Mutating a minibinder against a Flavobacteriaceae TPM domain-containing protein

The starting design was a 64-residue minibinder with three strands and a helix, set against a TPM domain-containing protein from Flavobacteriaceae. Every structure and binding verdict here came from computer prediction, with nothing measured.

Target sequence: MKKEKVIIILLLIITVFSCKSRENEKEVVFFNKSKEVVQSKFPFPIGYVNDYEDVFTKEEEEKLEKLIDDYEKESTNVIAVVTISSYDPYKNIEDYSLALANDWGVGRKDKNNGLTIVINKLKREIRISTGLGTEKTLTDEICKKVIDSIIIPEFKNENYYEGVEKGIRSLIKQW

Starting binder: MLMLKEAYYKGREYDVYSEQVGEGTYKIYVALPDRMPLPPEEVNEPPTEEVLARVLRKIVDRRQ

Folding the sequences together gives this model.
Amino acid sequence: MKKEKVIIILLLIITVFSCKSRENEKEVVFFNKSKEVVQSKFPFPIGYVNDYEDVFTKEEEEKLEKLIDDYEKESTNVIAVVTISSYDPYKNIEDYSLALANDWGVGRKDKNNGLTIVINKLKREIRISTGLGTEKTLTDEICKKVIDSIIIPEFKNENYYEGVEKGIRSLIKQW
Amino acid sequence: MLMLKEAYYKGREYDVYSEQVGEGTYKIYVALPDRMPLPPEEVNEPPTEEVLARVLRKIVDRRQ
């Protein structure tokens, strides 16, 4: 009789622990107090498309965001698009774009599968910066050809969205 | 002002950012450490731990 009561109590305790353990698998645990982010020399990314220079309409931004998000879900590859007006303190778009891509961490750490498109409308300059994993398939020659043959021709007609959209689709096909 | 909280969820560490973008309106960003955040969620409530946890679960669970 005393042993039966102890067994019932132990079974109840085991059931409660099992339920709590299952709840803890879905629990978010915050482990530091909220802290203010120290601003880097680069802007904080606000999405896949970071149109600080108002090159795209809202609708065009949303279409590019969807295109990029769909591809990331399908492939794990990450594309960022950025419009800017200054490379300070870097002397050119090449150095700026590489440093920005590294600061933002474009791509997966274990795959280095990022691609960053930086556009300066005022200076009429564009650069594609690739992660180390990405450049194994999207070589500098391929990226230059996409820029020169697809993106720049559209940009010359002020078709910025069409240039970027077609450029991204061409890069995705060769990735 | 961009604020950062660090969290664990399903055995992984995440950086959870929040910033006020209007009166009573916040954008919440979720990222793996040292990675570009995923597109933000906009919420119309203060970013309490309960709100941040809800957004973190939503973003992470939809990618599994």

The binder's N-terminus and first strand lay along an extended target loop, making backbone hydrogen bonds to target V29, F31, K35 and V37. Its helix covered target V28 and F30, and R63 near the C-terminus paired with target D69 and E72. In a binder loop, M36 settled among target P45, Y48, A80 and W104. Each candidate below was made from the best design so far, which I call the template.

1. P40I replaced a loop proline that only grazed target I46. For this variant, binding probably deteriorated sharply, and the starting design remained the template. No reliable pose emerged. So slight a contact hardly explains the loss, though proline's rigidity may have shaped the loop carrying binder M36.

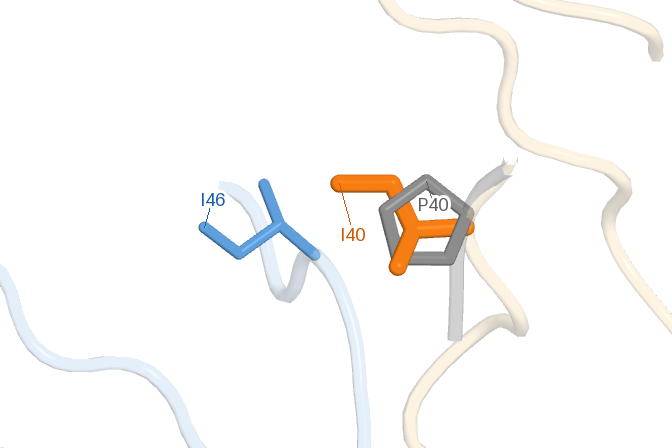
P40I near target I46, with the old side chain in gray, the new one in orange and the target residue in blue. Only one of the repeated predictions is pictured each time, with dashes for its possible hydrogen bonds; some don't hold up in repeat predictions, and the text doesn't count them.

2. M3Q+Y29L+P39N+R57V changed residues across the interface. M3 had rested against target S34, K35 and E36, Y29 against target F44 and I46, P39 against target Y48, and R57 against target V28. Honestly, the modelled mutant looked like a big step backward, and it was dropped. It could not be placed with confidence. Disturbing several packing sites at once may have been too much, but no single mutation could be blamed.

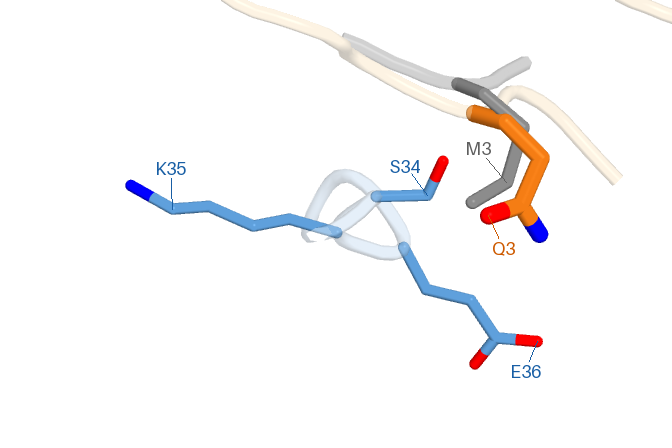
M3Q beside target S34, K35 and E36.

3. Y8R exchanged a first-strand tyrosine that leaned on target F31 and shared a backbone hydrogen bond with target V29. With this mutation, predicted affinity rose, and the candidate became the template. Arginine kept both contacts, while binder R57 gained a hydrogen bond to the backbone of target K26. Apparently the position did not need a ring, since arginine's long aliphatic stem could also lie against the phenylalanine.

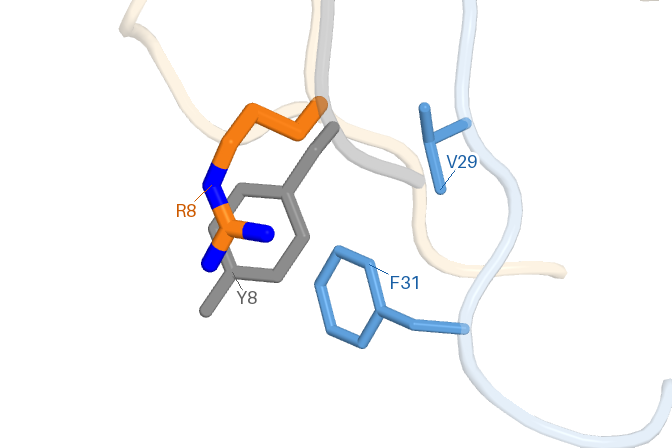
Y8R with target V29 and F31.

4. M3F put an aromatic ring at the start of the first strand, where methionine had stretched along target S34, K35 and E36. Carrying M3F, the modelled complex appeared about as stable as the template, which was kept. Phenylalanine packed only against target E36, and binder R57 lost its hydrogen bond to target K26. Packing along this polar stretch probably contributed little.

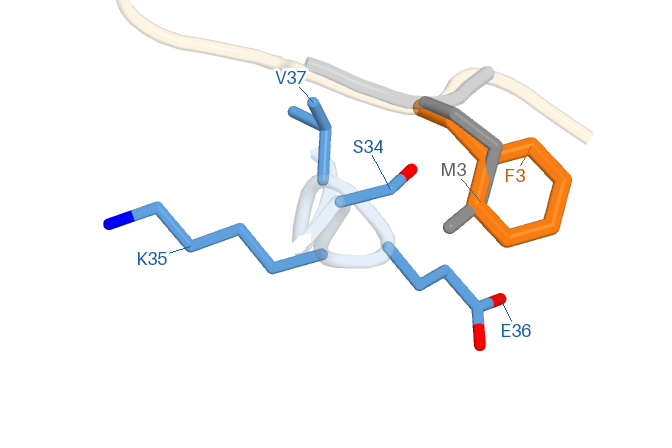
M3F alongside target S34, K35, E36 and V37.

5. K5N shortened and neutralized a first-strand lysine that touched target F30 and S34. It likely made the binder looser than the template and was set aside. Asparagine contacted target F30 and K33 and hydrogen-bonded to the backbone of target S34, while binder L4 and E6 gained backbone bonds to target S34 and N32, respectively. Farther away, binder R35 lost its hold on target G105, G107 and K109 and sat near the like-charged target R108. Those costs may have outweighed the local gains.

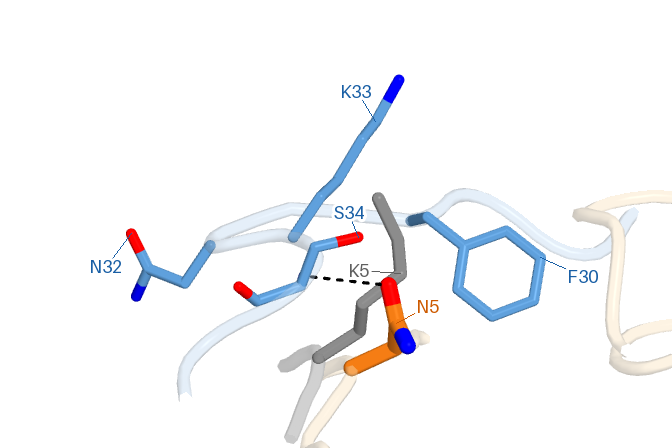
K5N among target F30, N32, K33 and S34.

6. E6R reversed the charge of a first-strand glutamate that lay against target F31, hydrogen-bonded to target N32 and formed a salt bridge with target K35. The expected effect on affinity was detrimental, so the template stood. Arginine retained the backbone bond and packing with target F31, but merely rested against N32 and had no bridge to K35. Binder L4 also lost its packing on that lysine, and binder R35 let go of target G105 and G107. An acid probably suited the nearby lysine better than another positive charge did.

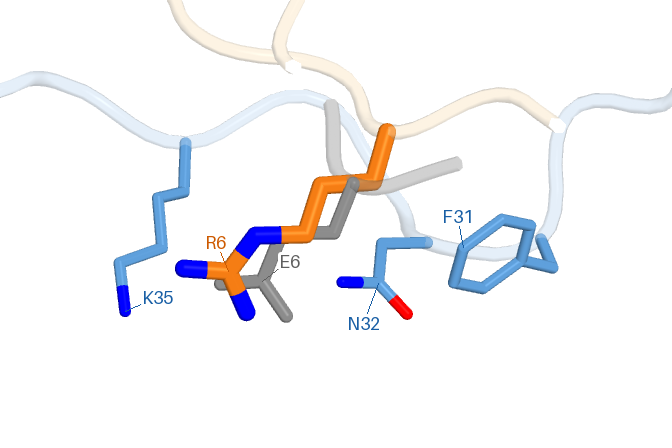
E6R with target F31, N32 and K35.

7. K5N+R8L+K10E+L52M spanned the first strand, the following loop and the helix. K5 had touched target F30 and S34, R8 target V29 and F31, K10 target E25, and L52 target F30. For this variant, binding probably improved, and all four mutations entered the template. Binder E10 formed a salt bridge with target K26, L8 kept the backbone bond to target V29, and N5 bonded to the backbone of target S34. Binder M52 stayed on target F30, now joined by binder V16. The new charge pair and closer packing were plausible contributors, though neither was isolated. K5N had hurt alone, so its companions may have offset or removed its cost.

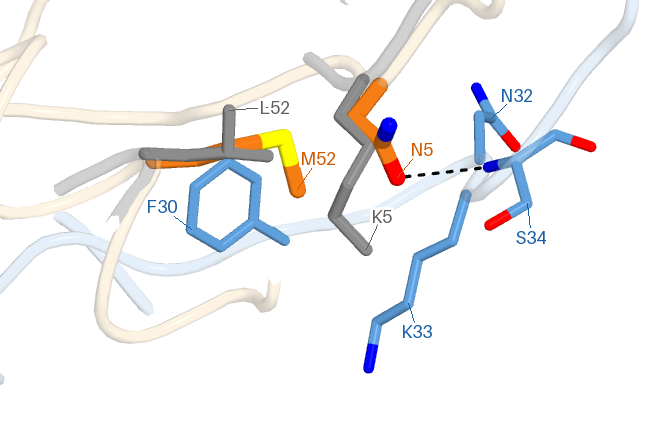
K5N+L52M near target F30, N32, K33 and S34.

8. L2N placed a polar amide near the N-terminus, where leucine had nestled against target V37 and F44 and made a backbone bond to that valine. Honestly, this mutant looked like a severe setback in the prediction, and it was discarded. No convincing bound arrangement was found. Asparagine is close to leucine in size, which suggested that this patch depended on hydrophobic character.

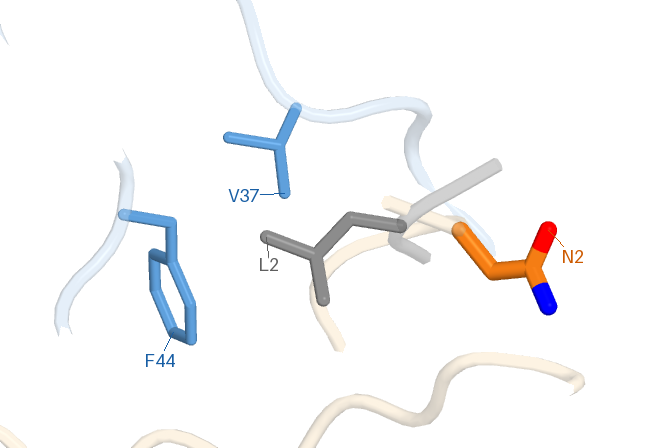
L2N, laid onto the earlier design's pose, with target V37 and F44.

9. L38Y changed a loop leucine that only brushed target Y48 and E72. Through this mutation the binder's predicted affinity rose, and Y38 joined the template. Tyrosine made equally faint contact with the same residues. Elsewhere, binder N5 traded its contacts with target K33 and the S34 backbone for packing and a hydrogen bond with S34 itself, and binder L4 lost its backbone bond to that serine. The contacts at position 38 did not explain the gain.

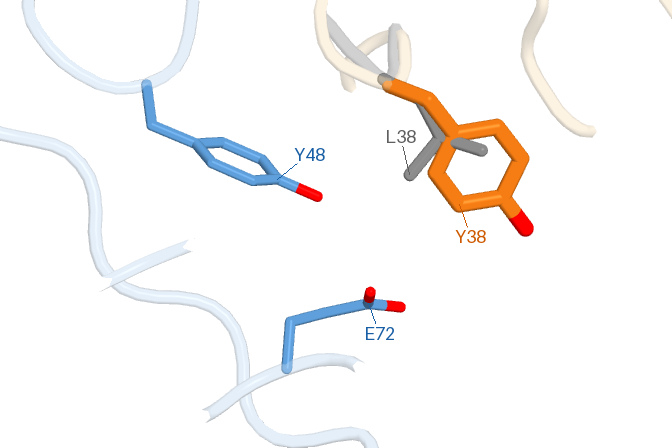
L38Y near target Y48 and E72.

10. M1G removed the first residue's side chain, which had scarcely reached target E36. With M1G, the computed complex seemed about as stable as the template, so methionine stayed. Glycine was just as marginally involved, suggesting that the very tip of the chain did little for the interface.

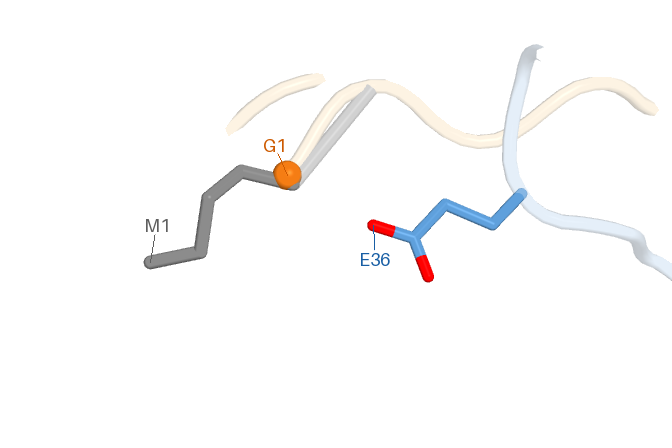
M1G next to target E36.

11. L2F swapped the leucine on target V37 and F44 for a larger, flat hydrophobe. It likely loosened binding relative to the template and was not kept. Phenylalanine preserved the packing and the backbone bond, but binder N5 reverted to its earlier contacts and binder R35 came away from target G105. The ring may have nudged the strand out of its preferred position, although the local contacts showed no clear defect.

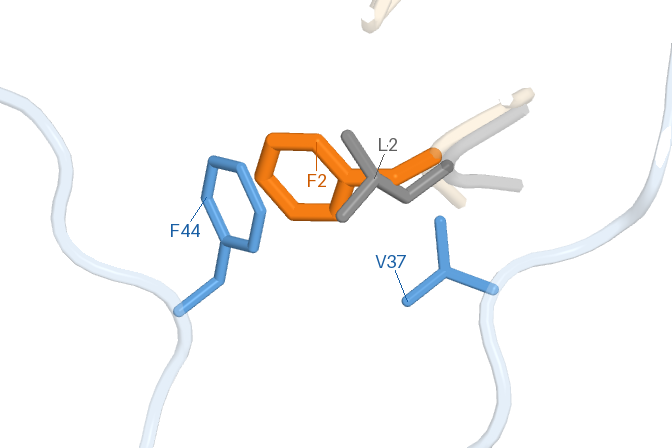
L2F against target V37 and F44.

12. L8F+Y17W+P37M+D61E enlarged four side chains. L8 had bonded to the backbone of target V29 and touched target F31, Y17 had covered target V37 and F44, P37 had met target F44 and P45, and D61 had skimmed target K26. The predicted effect on affinity was strongly detrimental, leaving the template unchanged. There was no trustworthy pose to inspect. Crowding around target F44 was one possible cause, but the mutations were not tested separately.

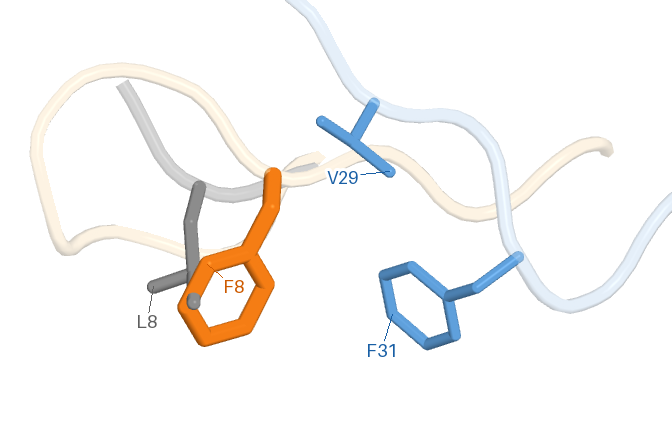
L8F with target V29 and F31.

13. L2V+E13I+E49I+A53V introduced beta-branched side chains. L2 had sat on target V37 and F44, second-strand E13 on target F31, and the helix residues E49 and A53 on target F30 and V28, respectively. Binding of this variant probably deteriorated a great deal, and it was dropped. All those contacts survived, and V53 also reached target F30. However, binder E6 lost its salt bridge to target K35, and binder P37 left target F44. Beta-branched residues tend to suit helices less well, so strain was possible, but the cause remained unresolved.

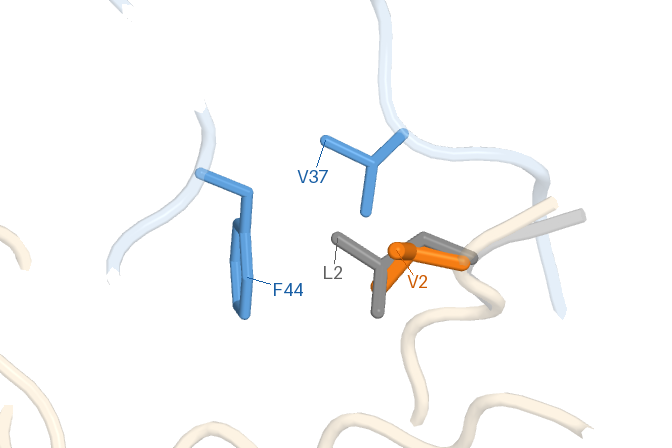
L2V beside target V37 and F44.

14. L2E+M3L+Q20K+P39F altered the leucine on target V37 and F44, the methionine along target S34 to E36, a second-strand glutamine with no consistent target contact, and the proline on target Y48. Frankly, the prediction looked like a major step backward, and the template stood. The binder found no dependable placement. Putting a charge on the hydrophobic patch was a reasonable suspect given L2N, though losing the loop proline could also have mattered.

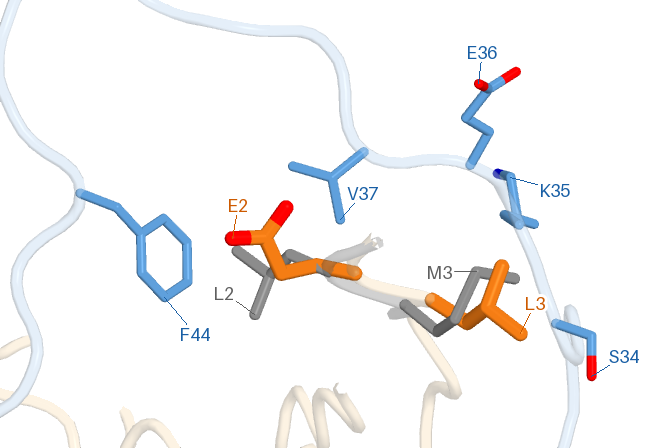
L2E+M3L with target S34, K35, E36, V37 and F44.

15. E49D trimmed a methylene from a helix glutamate resting on target F30. With the binder modified this way, its computed affinity fell, and glutamate was retained. Aspartate still touched target F30 and even added a salt bridge to target K33, while binder N5 slipped back to the arrangement seen before L38Y. The extra charge pair may have been worth less than the fit of the longer side chain, and aspartate is also a poorer helix former.

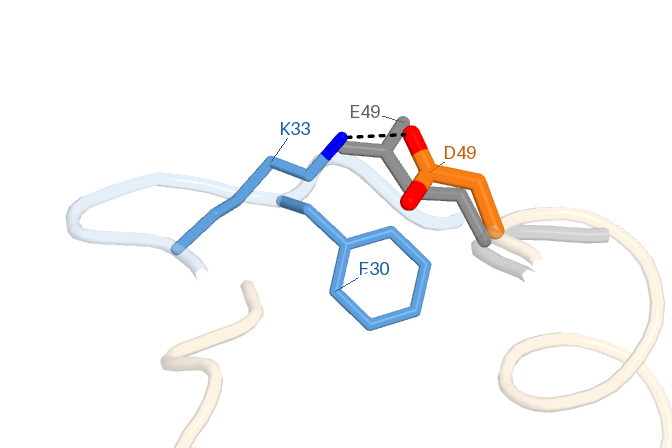
E49D near target F30 and K33.

16. A7M lengthened a first-strand alanine that pressed against target F30. Carrying A7M, the predicted complex appeared far less stable than the template, so alanine stayed. Methionine reached both target V28 and F30, and binder A53 gained contact with F30, but binder N5 and V16 lost theirs. Binder R35 also moved from target G105 to target Y48 and E72. The added bulk probably disrupted a snug seat for the target's phenylalanine.

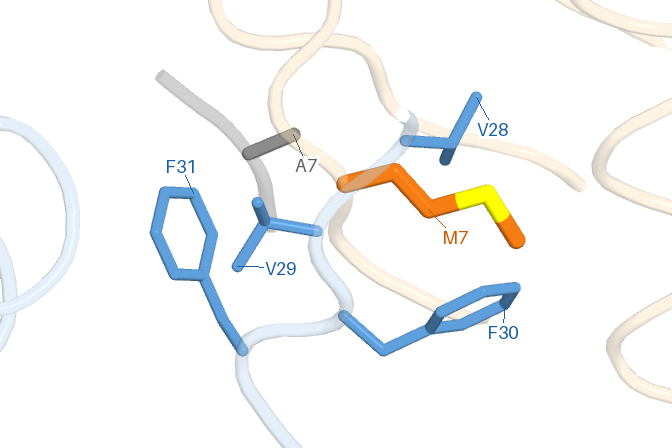
A7M among target V28, V29, F30 and F31.

17. V16W put tryptophan in the second strand, where valine had touched target F30. It likely made for a much looser binder than the template and was rejected. No pose could be assigned with confidence. As with A7M, the simplest inference was a lack of room near target F30, although the large ring could also have disturbed the binder's own fold.

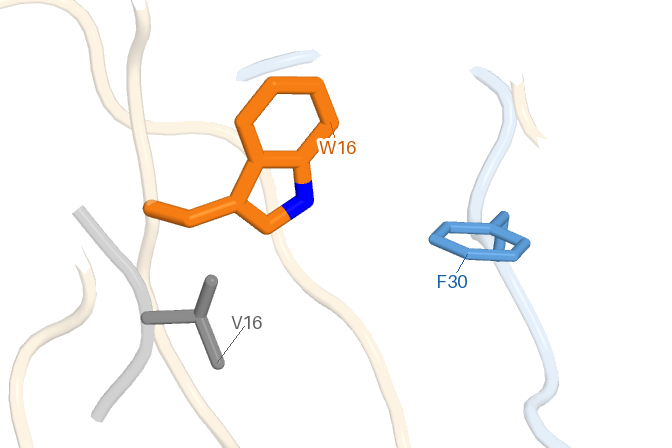
V16W beside target F30.

The best design overall was candidate 9, which differed from the start by K5N+Y8L+K10E+L38Y+L52M. It was predicted to bind far better than the starting design, with a confidently modelled interface.

Final binder: MLMLNEALYEGREYDVYSEQVGEGTYKIYVALPDRMPYPPEEVNEPPTEEVMARVLRKIVDRRQ

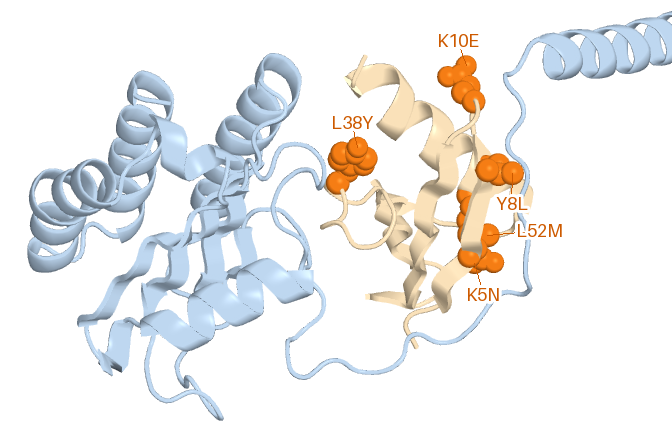
The whole final complex, with the target in pale blue, the binder in pale orange and the side chains that differ from the start as orange spheres.

For this target, the predictions favored a binder strand paired with the backbone of the target loop from V29 to V37. On the binder, they preferred leucine at position 2 against target V37 and F44, glutamate at 6 facing target N32 and K35, and compact A7 and V16 around target F30, with glutamate over aspartate at 49. Binder position 8 needed no aromatic ring. E10 opposite target K26 was favored only as part of a group with N5, L8 and M52, while Y38 helped for reasons the contacts left unclear.

The best model also kept binder M36 among target P45, Y48, A80 and W104, and binder R63 against target D69 and E72, though neither was ever varied. Binder positions 1 and 3 tolerated the single mutations tried. The predictions argued against a polar or aromatic residue at binder position 2, a positive charge at 6, extra bulk at 7 or 16, and isoleucine in place of the loop proline at 40.